Q: How does the starting nanobody sit on its target, an archaeal Fido domain-containing protein?

Target: MPFWHPSIQDILTAHEVVKENSRVRTEGLKGSREKGLERIQEVLEDARSEDDVYGSAAIYLQKLIEKHPFNDGNKRTAVMITDRFLQENNESFSPHKIQNTDELHYAIKWELPSMSIEETAQWIKTGETPNENTT

Nanobody: EVQLAESGGGLVEPGGSLRLSCAASGRTSGIIQTGWGRQAPGKQRELVATIDRGGDLYYVDSVKGRFTISRDNAKNTVYLQMNSLKPEDTAVYYCNAILMLHPIIFRLSWGQGTQVTVSS

Folding the sequences together gives this model.
């Protein structure tokens, strides 16, 4: 059974929410509109090819940041889209991470850049990171 | 936590009208946007209309000119006026809200849904 996946418009709308409700230094898609949309489409194709819901979520989270389709707000947009993707597929970030927004923020900002897609999927599912001291 | 309660769904003939209501309760101070989505049989849930704190509106193309979103801040309630209804508007309609939980964390919350059926 296929998962729910966001459309390009869903991602653009999520970025608009981020822009309107936080400080975004430079608006819009990075480079030409065509290049920005192309980057988003690449993420969508990669995520849709995954058989595992947490694998798809990890791609949204990591690849929207990595591909950098917007001038600013990519990280916040990626978090919002990943959270919606999980919800629409009856999943969520691990309860430990979602209950402590400062810890979630720290992981996204400082830990995620060094994590593989597989490690990110595991982190989304269980809250475990390679370098996090868990109890 | 925010709770969203939809009402106003029902059975209506093509060309008819319905007005959906969504009452928000709980920690409503974090809400930055409210809106409506819908899920037709066999389809994915799609966004239909939104209204943000500043009153800026969004509509999906298929409902532009027929649906109107509005809100009553005194009642913490958002409305969807649906006119000129078509059979393809048949769906479960969900209220939603976006909360800003942290400067980089925006969460979309959904209600339980209300059935709208457009049939002759």
């Amino acid at each position: 059974m296929p998962f729910w996946h966001p459309s390009i418009q869903d991602i653009l709308t999520a970025h608009e929410v981020v822009k309107e409700n936080s400080r975004v230094r430079t608006e819009g898609l990075k480079g030409s509109r065509e290049k920005g949309l192309e980057r988003i489409q690449e993420v969508l194709e990669d995520a849709r090819s995954e058989d595992d819901v947490y694998g798809s979520a990890a791609i949204y989270l990591q690849k929207l940041i990595e591909k950098h389709p917007f001038n600013d707000g990519n990280k916040r947009t990626a978090v919002m889209i990943t959270d919606r993707f999980l919800q629409e597929n009856n999943e969520s970030f691990s309860p430990h991470k979602i209950q402590n927004t400062d810890e979630l923020h720290y992981a996204i900002k400082w830990e995620l850049p060094s994590m593989s897609i597989e490690e990110t999927a595991q982190w989304i599912k269980t809250g475990e990171t390679p370098n996090e001291n868990t109890t | 936590e925010v709770q969203l309660a939809e009402s106003g769904g029902g059975l209506v003939e093509p060309g008819g009208s319905l007005r959906l209501s969504c009452a928000a309760s709980g920690r409503t101070s974090g809400i930055i946007q409210t809106g409506w989505g819908r899920q037709a049989p066999g389809k994915q849930r799609e966004l239909v209309a939104t209204i943000d704190r500043g009153g800026d509106l969004y509509y999906v193309d298929s409902v532009k000119g027929r649906f109107t979103i509005s809100r009553d801040n005194a009642k913490n309630t958002v409305y969807l006026q649906m006119n000129s209804l078509k059979p393809e508007d048949t769906a479960v309609y969900y209220c939603n809200a976006i909360l800003m939980l942290h400067p980089i964390i925006f969460r979309l919350s959904w209600g339980q849904g209300t059935q709208v059926t457009v049939s002759s």

A: Mostly through CDR3, which lies against the target's helices. Numbering each chain sequentially, binder F106 meets target V18, N21 and M80, while binder R107 pairs with target D83. Framework residues Q44 and R45 reach target W4 and E88, respectively. All structures and effects here are computed predictions, assessed at the interface, rather than measurements.

Q: What does the binder change D52→L do in the first round?

A: D52, in CDR2, has no steady partner. With leucine the nanobody is predicted to bind more tightly, and this becomes the working design. L52 grazes target E16, and binder R53 gains a hydrogen bond to target N21. Removing a negative charge near the target's acidic E16 and E20 probably helps.

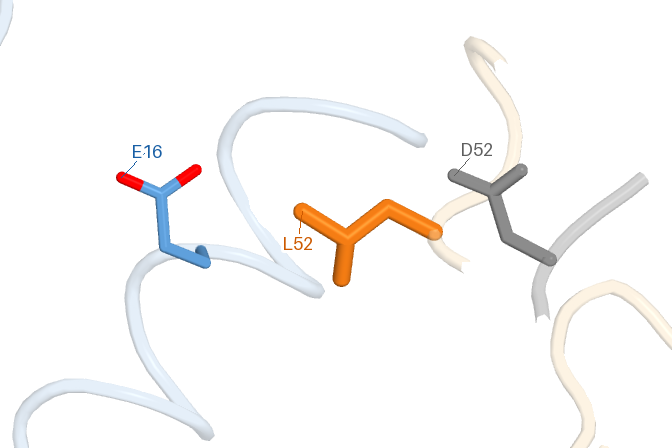
D52→L beside target E16, with the old side chain gray, the new orange and target residues blue. Each close-up shows one of several predicted models, with close polar atoms joined by dashes; a bond that most other predictions lack is treated as absent in the text.

Q: And H102→N/I104→D/I105→S/F106→N?

A: These CDR3 residues cover target V18, M80, T101, L104 and H105, among others. Predicted binding is far weaker, and no reliable pose emerges. The loop likely needs its nonpolar surface.

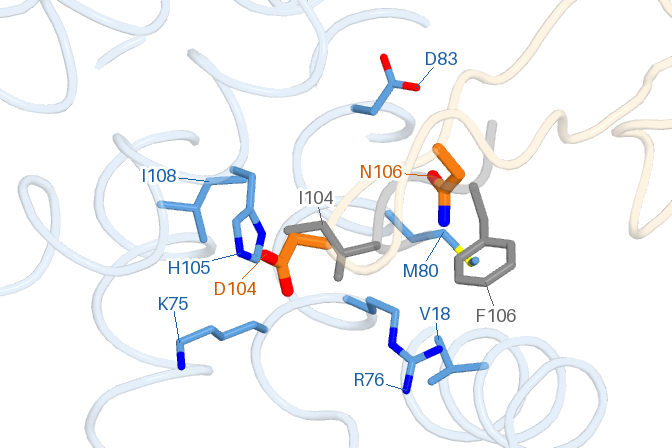
F106→N and I104→D near target V18, R76, M80 and H105.

Q: What about I32→V/G54→S/H102→T/P103→D?

A: I32, in CDR1, touches target N21, G54 and P103 graze target E20 and R76, and H102 contacts target T101, D102 and H105. The variant is predicted to bind more tightly, so all four carry forward. S54 hydrogen-bonds to target E20, and D103 to target H105 and, through its backbone, R76. V32 adds target V17, while T102 only brushes target T101. The new bonds may explain the gain, though no change is isolated.

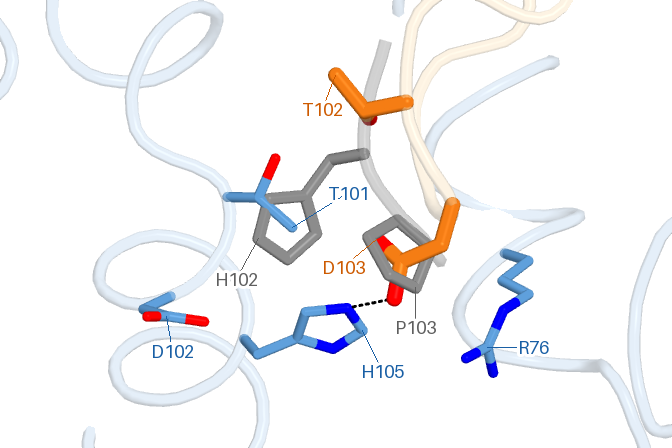
P103→D and H102→T with target R76, T101, D102 and H105.

Q: How does Y58→H/T102→L/I105→V/F106→M fare?

A: Y58, in CDR2, rests on target E16, T102 brushes T101, I105 meets target I98 and L104, and F106 covers the V17, V18, N21 and M80 patch. The model has it binding far more weakly. L102 gains target H105, but V105 loses target I98, M106 loses V17 and H58 hardly reaches E16, suggesting looser packing overall.

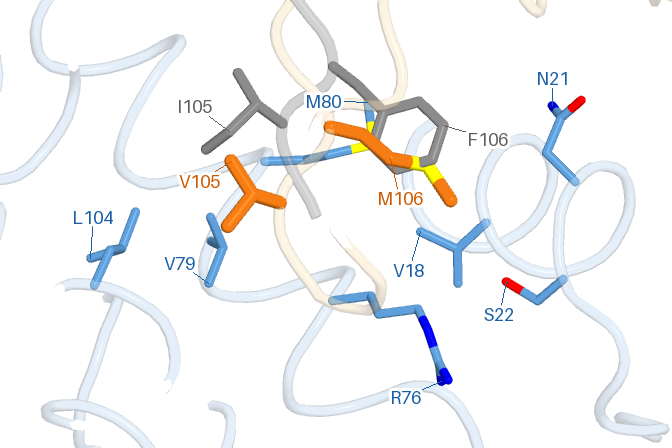
F106→M and I105→V among target V18, N21, M80 and L104.

Q: And F106→L alone?

A: Replacing the ring on that same patch gives weaker predicted binding. Leucine keeps target V17, V18 and N21 but loses M80, so phenylalanine seems to span the patch better.

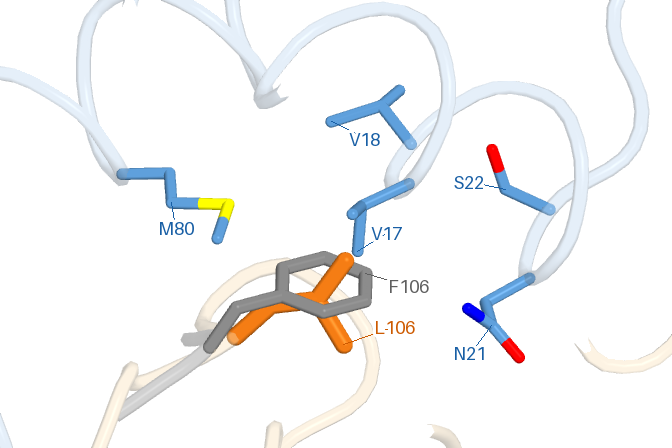
F106→L against target V17, V18, N21 and M80.

Q: What follows from Y58→L/I104→T/F106→Y/R107→Y?

A: Y58 meets target E16, I104 lies among target R76, V79 and H105, F106 covers its patch, and R107 pairs with D83. Binding is expected to be far weaker. L58, T104 and Y107 make only glancing contact, and Y106 keeps just V17 and M80. Lost packing and the broken salt bridge probably both contribute.

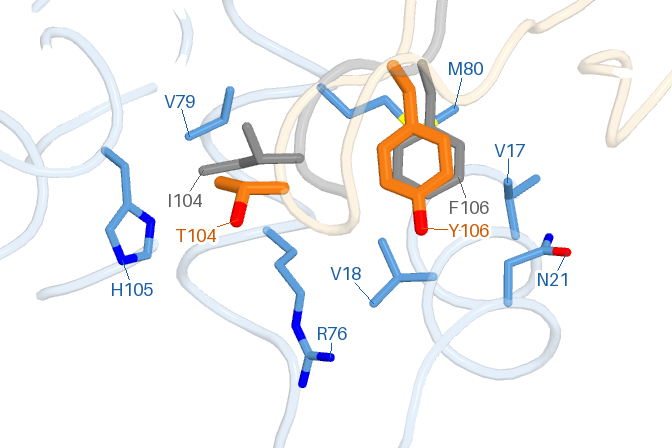
F106→Y and I104→T near target V17, R76, M80 and H105.

Q: And R53→G/I98→V/T102→R/R107→K?

A: The original residues touch target N21, M80, T101 and D83, respectively. This set is predicted to bind more weakly. Yet G53's backbone bonds to target E20, V98 and K107 keep their partners, and R102 forms a salt bridge with target D102. Losses elsewhere, including packing against target V79 and I98, may outweigh that.

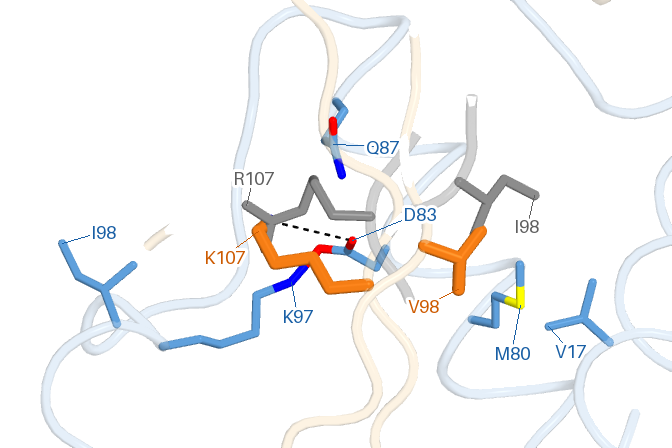
Binder R107→K and I98→V with target V17, M80 and D83.

Q: What about S54→Y/I105→Y?

A: S54 hydrogen-bonds to target E20, and I105 touches target I98 and L104. Predicted binding is about level, so the working design stays. Y54 leans on E20, while Y105 bonds to target D83 and keeps target I98. Gains and losses may cancel.

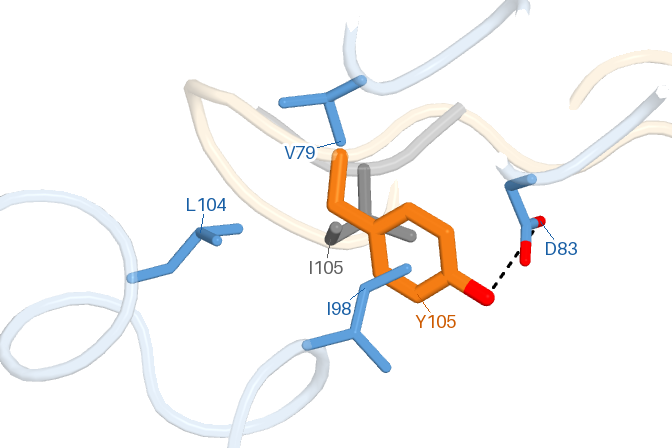
I105→Y among target V79, D83, I98 and L104.

Q: And Y58→H/F106→G?

A: These rings cover target E16 and the V17 patch. Without them, the nanobody is modelled to bind more weakly. Both replacements merely skim the target. Binder M100 now meets target M80, perhaps partly compensating.

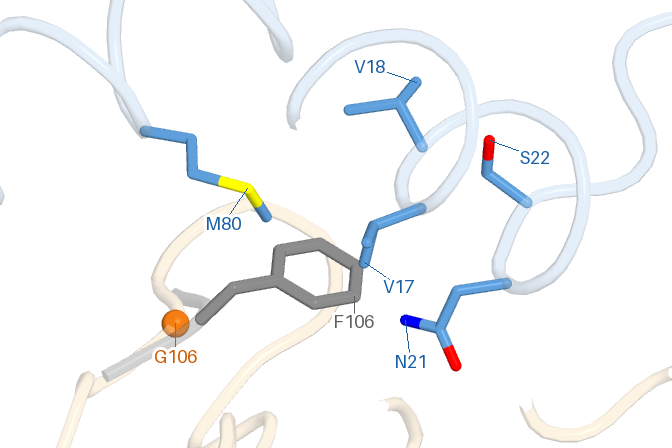
F106→G beside target V17, V18, N21 and M80.

Q: How does I105→F/L108→D turn out?

A: I105 sits against target I98 and L104, and L108 against target R84. The pair is predicted to bind more tightly and joins the working design. F105 contacts target V79, D83 and I98, while D108 adds a salt bridge to R84 and retains the backbone bond to target Q87. Either charge pairing or the ring's packing could be responsible.

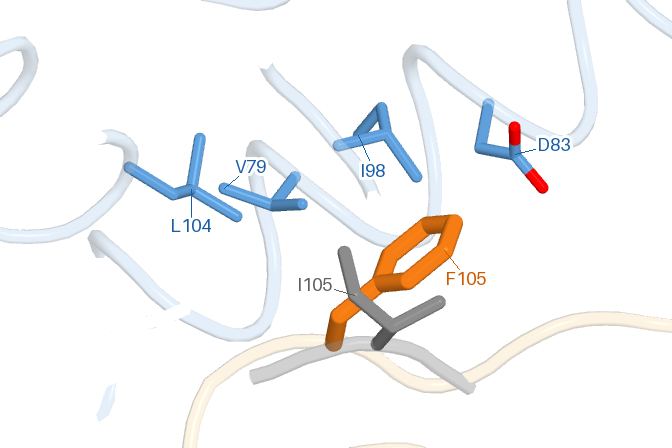
I105→F with target V79, D83, I98 and L104.

Q: Then F105→L?

A: The ring touches target V79, D83 and I98. Computed binding hardly moves, and F105 stays. Leucine keeps the latter two while binder I104 picks up V79, so aromaticity looks dispensable here.

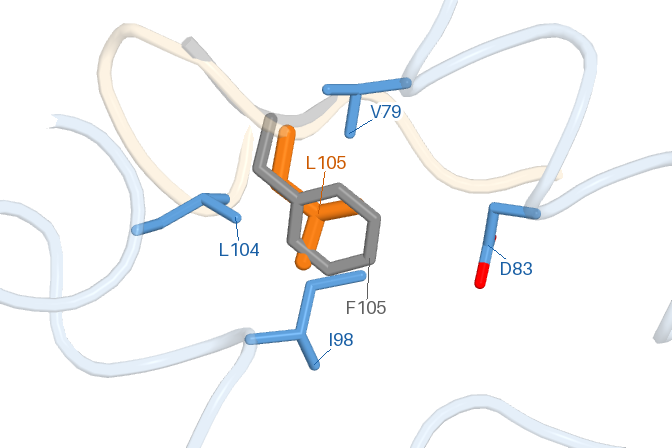
F105→L with target V79, D83, I98 and L104.

Q: What does V32→N/L52→H do?

A: V32 rests on target N21, and L52 now on target V17 and E20. The prediction is much weaker binding. N32 hydrogen-bonds to N21, but H52 makes little contact, the pose shifts, and binder Q44 loses target W4 and H5. Nonpolar packing here may help seat the nanobody.

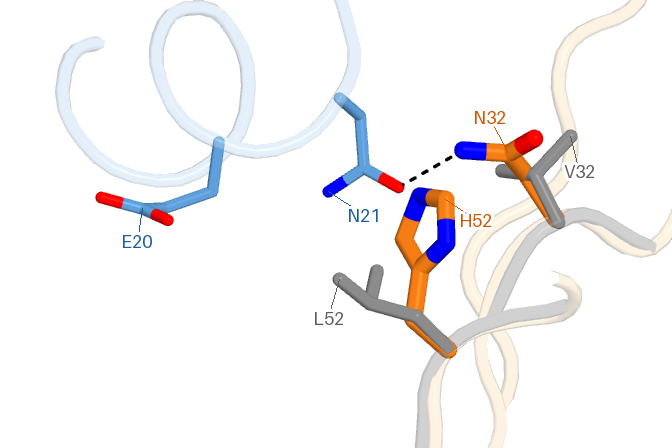
L52→H and V32→N near target E20 and N21, with the old binder overlaid on the new pose.

Q: And T102→V/F105→P?

A: T102 touches target T101, and F105 target V79, D83 and I98. This variant is predicted to bind far more weakly, with no dependable placement. Proline may distort CDR3, though no contacts are available to confirm it.

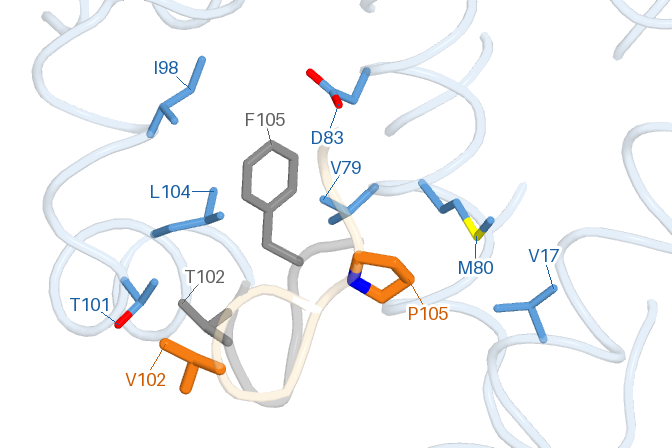
F105→P and T102→V near target V79, D83, I98 and T101.

Q: What about F106→V/D108→Y?

A: F106 spans its patch, and D108 pairs with target R84. Modelled binding weakens sharply. V106 reaches only M80, and Y108 lies against M80 and R84 without a salt bridge. Both losses plausibly matter.

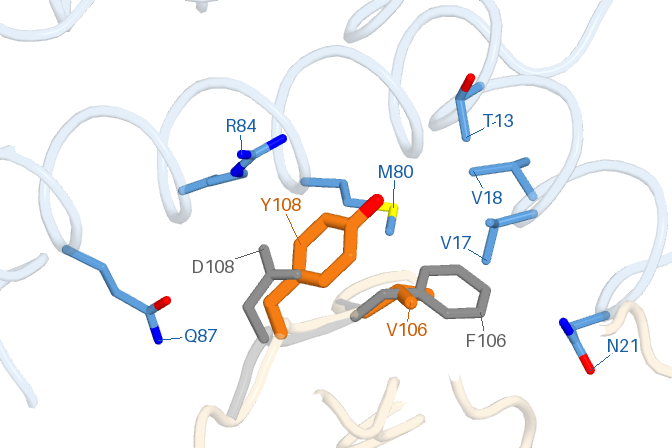
F106→V and D108→Y with target V17, N21, M80 and R84.

Q: And I104→V?

A: Binder I104 touches target H105 and I108. Predicted binding is essentially unchanged, so isoleucine remains. Valine meets target R76 and H105, apparently an even trade.

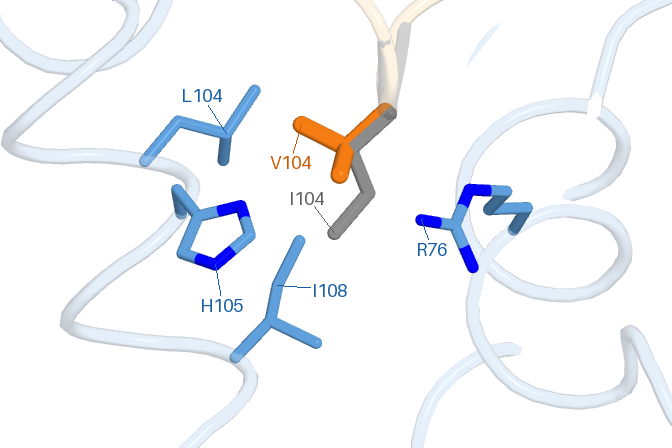
Binder I104→V among target R76, H105 and I108.

Q: How does V32→Q/Y58→E/D103→E/F106→W fare?

A: V32 meets target N21, Y58 now target Q9 and T13, and F106 its patch, while D103 lightly touches target R76 and H105, among others. It is expected to bind far more weakly, and its pose is uncertain. Tryptophan might crowd the patch, but the cause cannot be assigned.

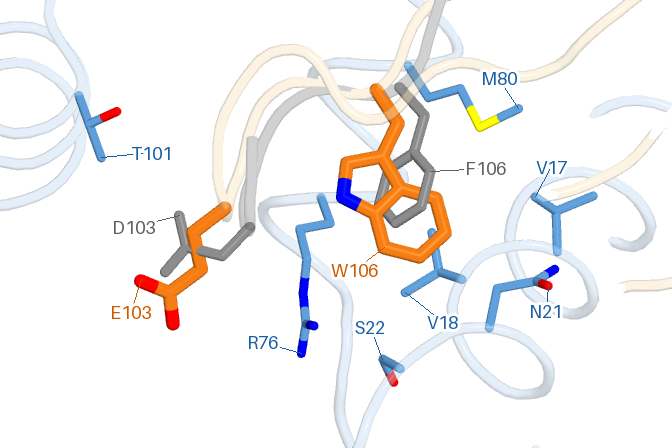
F106→W and D103→E near target V17, N21, R76 and M80.

Q: And L52→R/F106→R?

A: L52 lies on target V17 and E20, with F106 on the adjoining patch. The variant is predicted to bind more weakly. R52 gains a salt bridge to E20, and R106 bonds to N21's backbone and keeps M80, but loses V17 and V18. That loss, with binder D108's broken salt bridge, probably outweighs the gains.

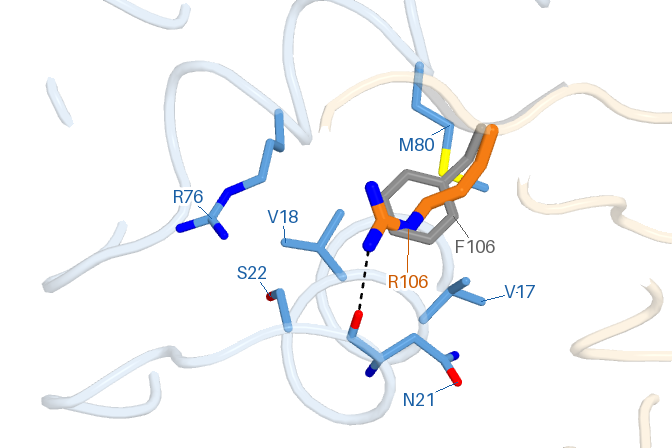
F106→R against target V17, V18, N21 and M80.

Q: Which design is best overall?

A: The working design carrying I32→V/D52→L/G54→S/H102→T/P103→D/I105→F/L108→D. It is predicted to bind far more tightly than the start, with a confidently modelled interface.

Sequence: EVQLAESGGGLVEPGGSLRLSCAASGRTSGIVQTGWGRQAPGKQRELVATILRSGDLYYVDSVKGRFTISRDNAKNTVYLQMNSLKPEDTAVYYCNAILMLTDIFFRDSWGQGTQVTVSS

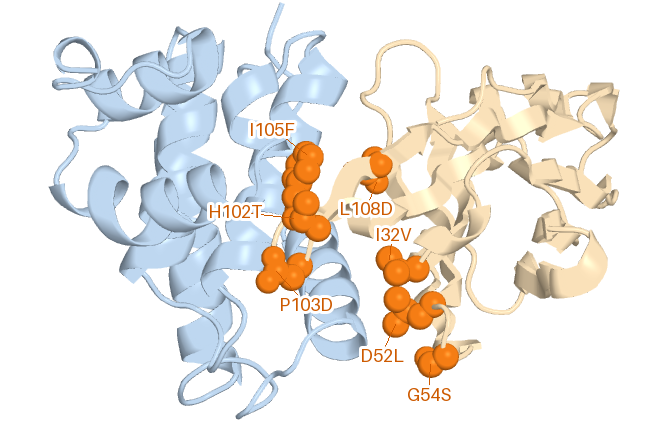
The final complex, with the target pale blue, the binder pale orange and side chains that differ from the start as orange spheres.

Q: What does this target want from a binder?

A: The predictions favor a hydrophobic CDR3 core. Binder position 106 does best with phenylalanine bridging target V17, V18, N21 and M80, while 104 accepts isoleucine or valine and 105 phenylalanine or leucine. Beside them, they favor complementary charges: binder R107 for target D83, and binder D108 for target R84. Along the target helix bearing E20 and N21, the favored binder has nonpolar V32 and L52 with a hydrogen-bonding S54, though of these only L52 is introduced alone. The predictions argue against replacing F106, making the core polar, placing proline at binder 105 or aspartate at binder 52, and trading away packing for an extra salt bridge.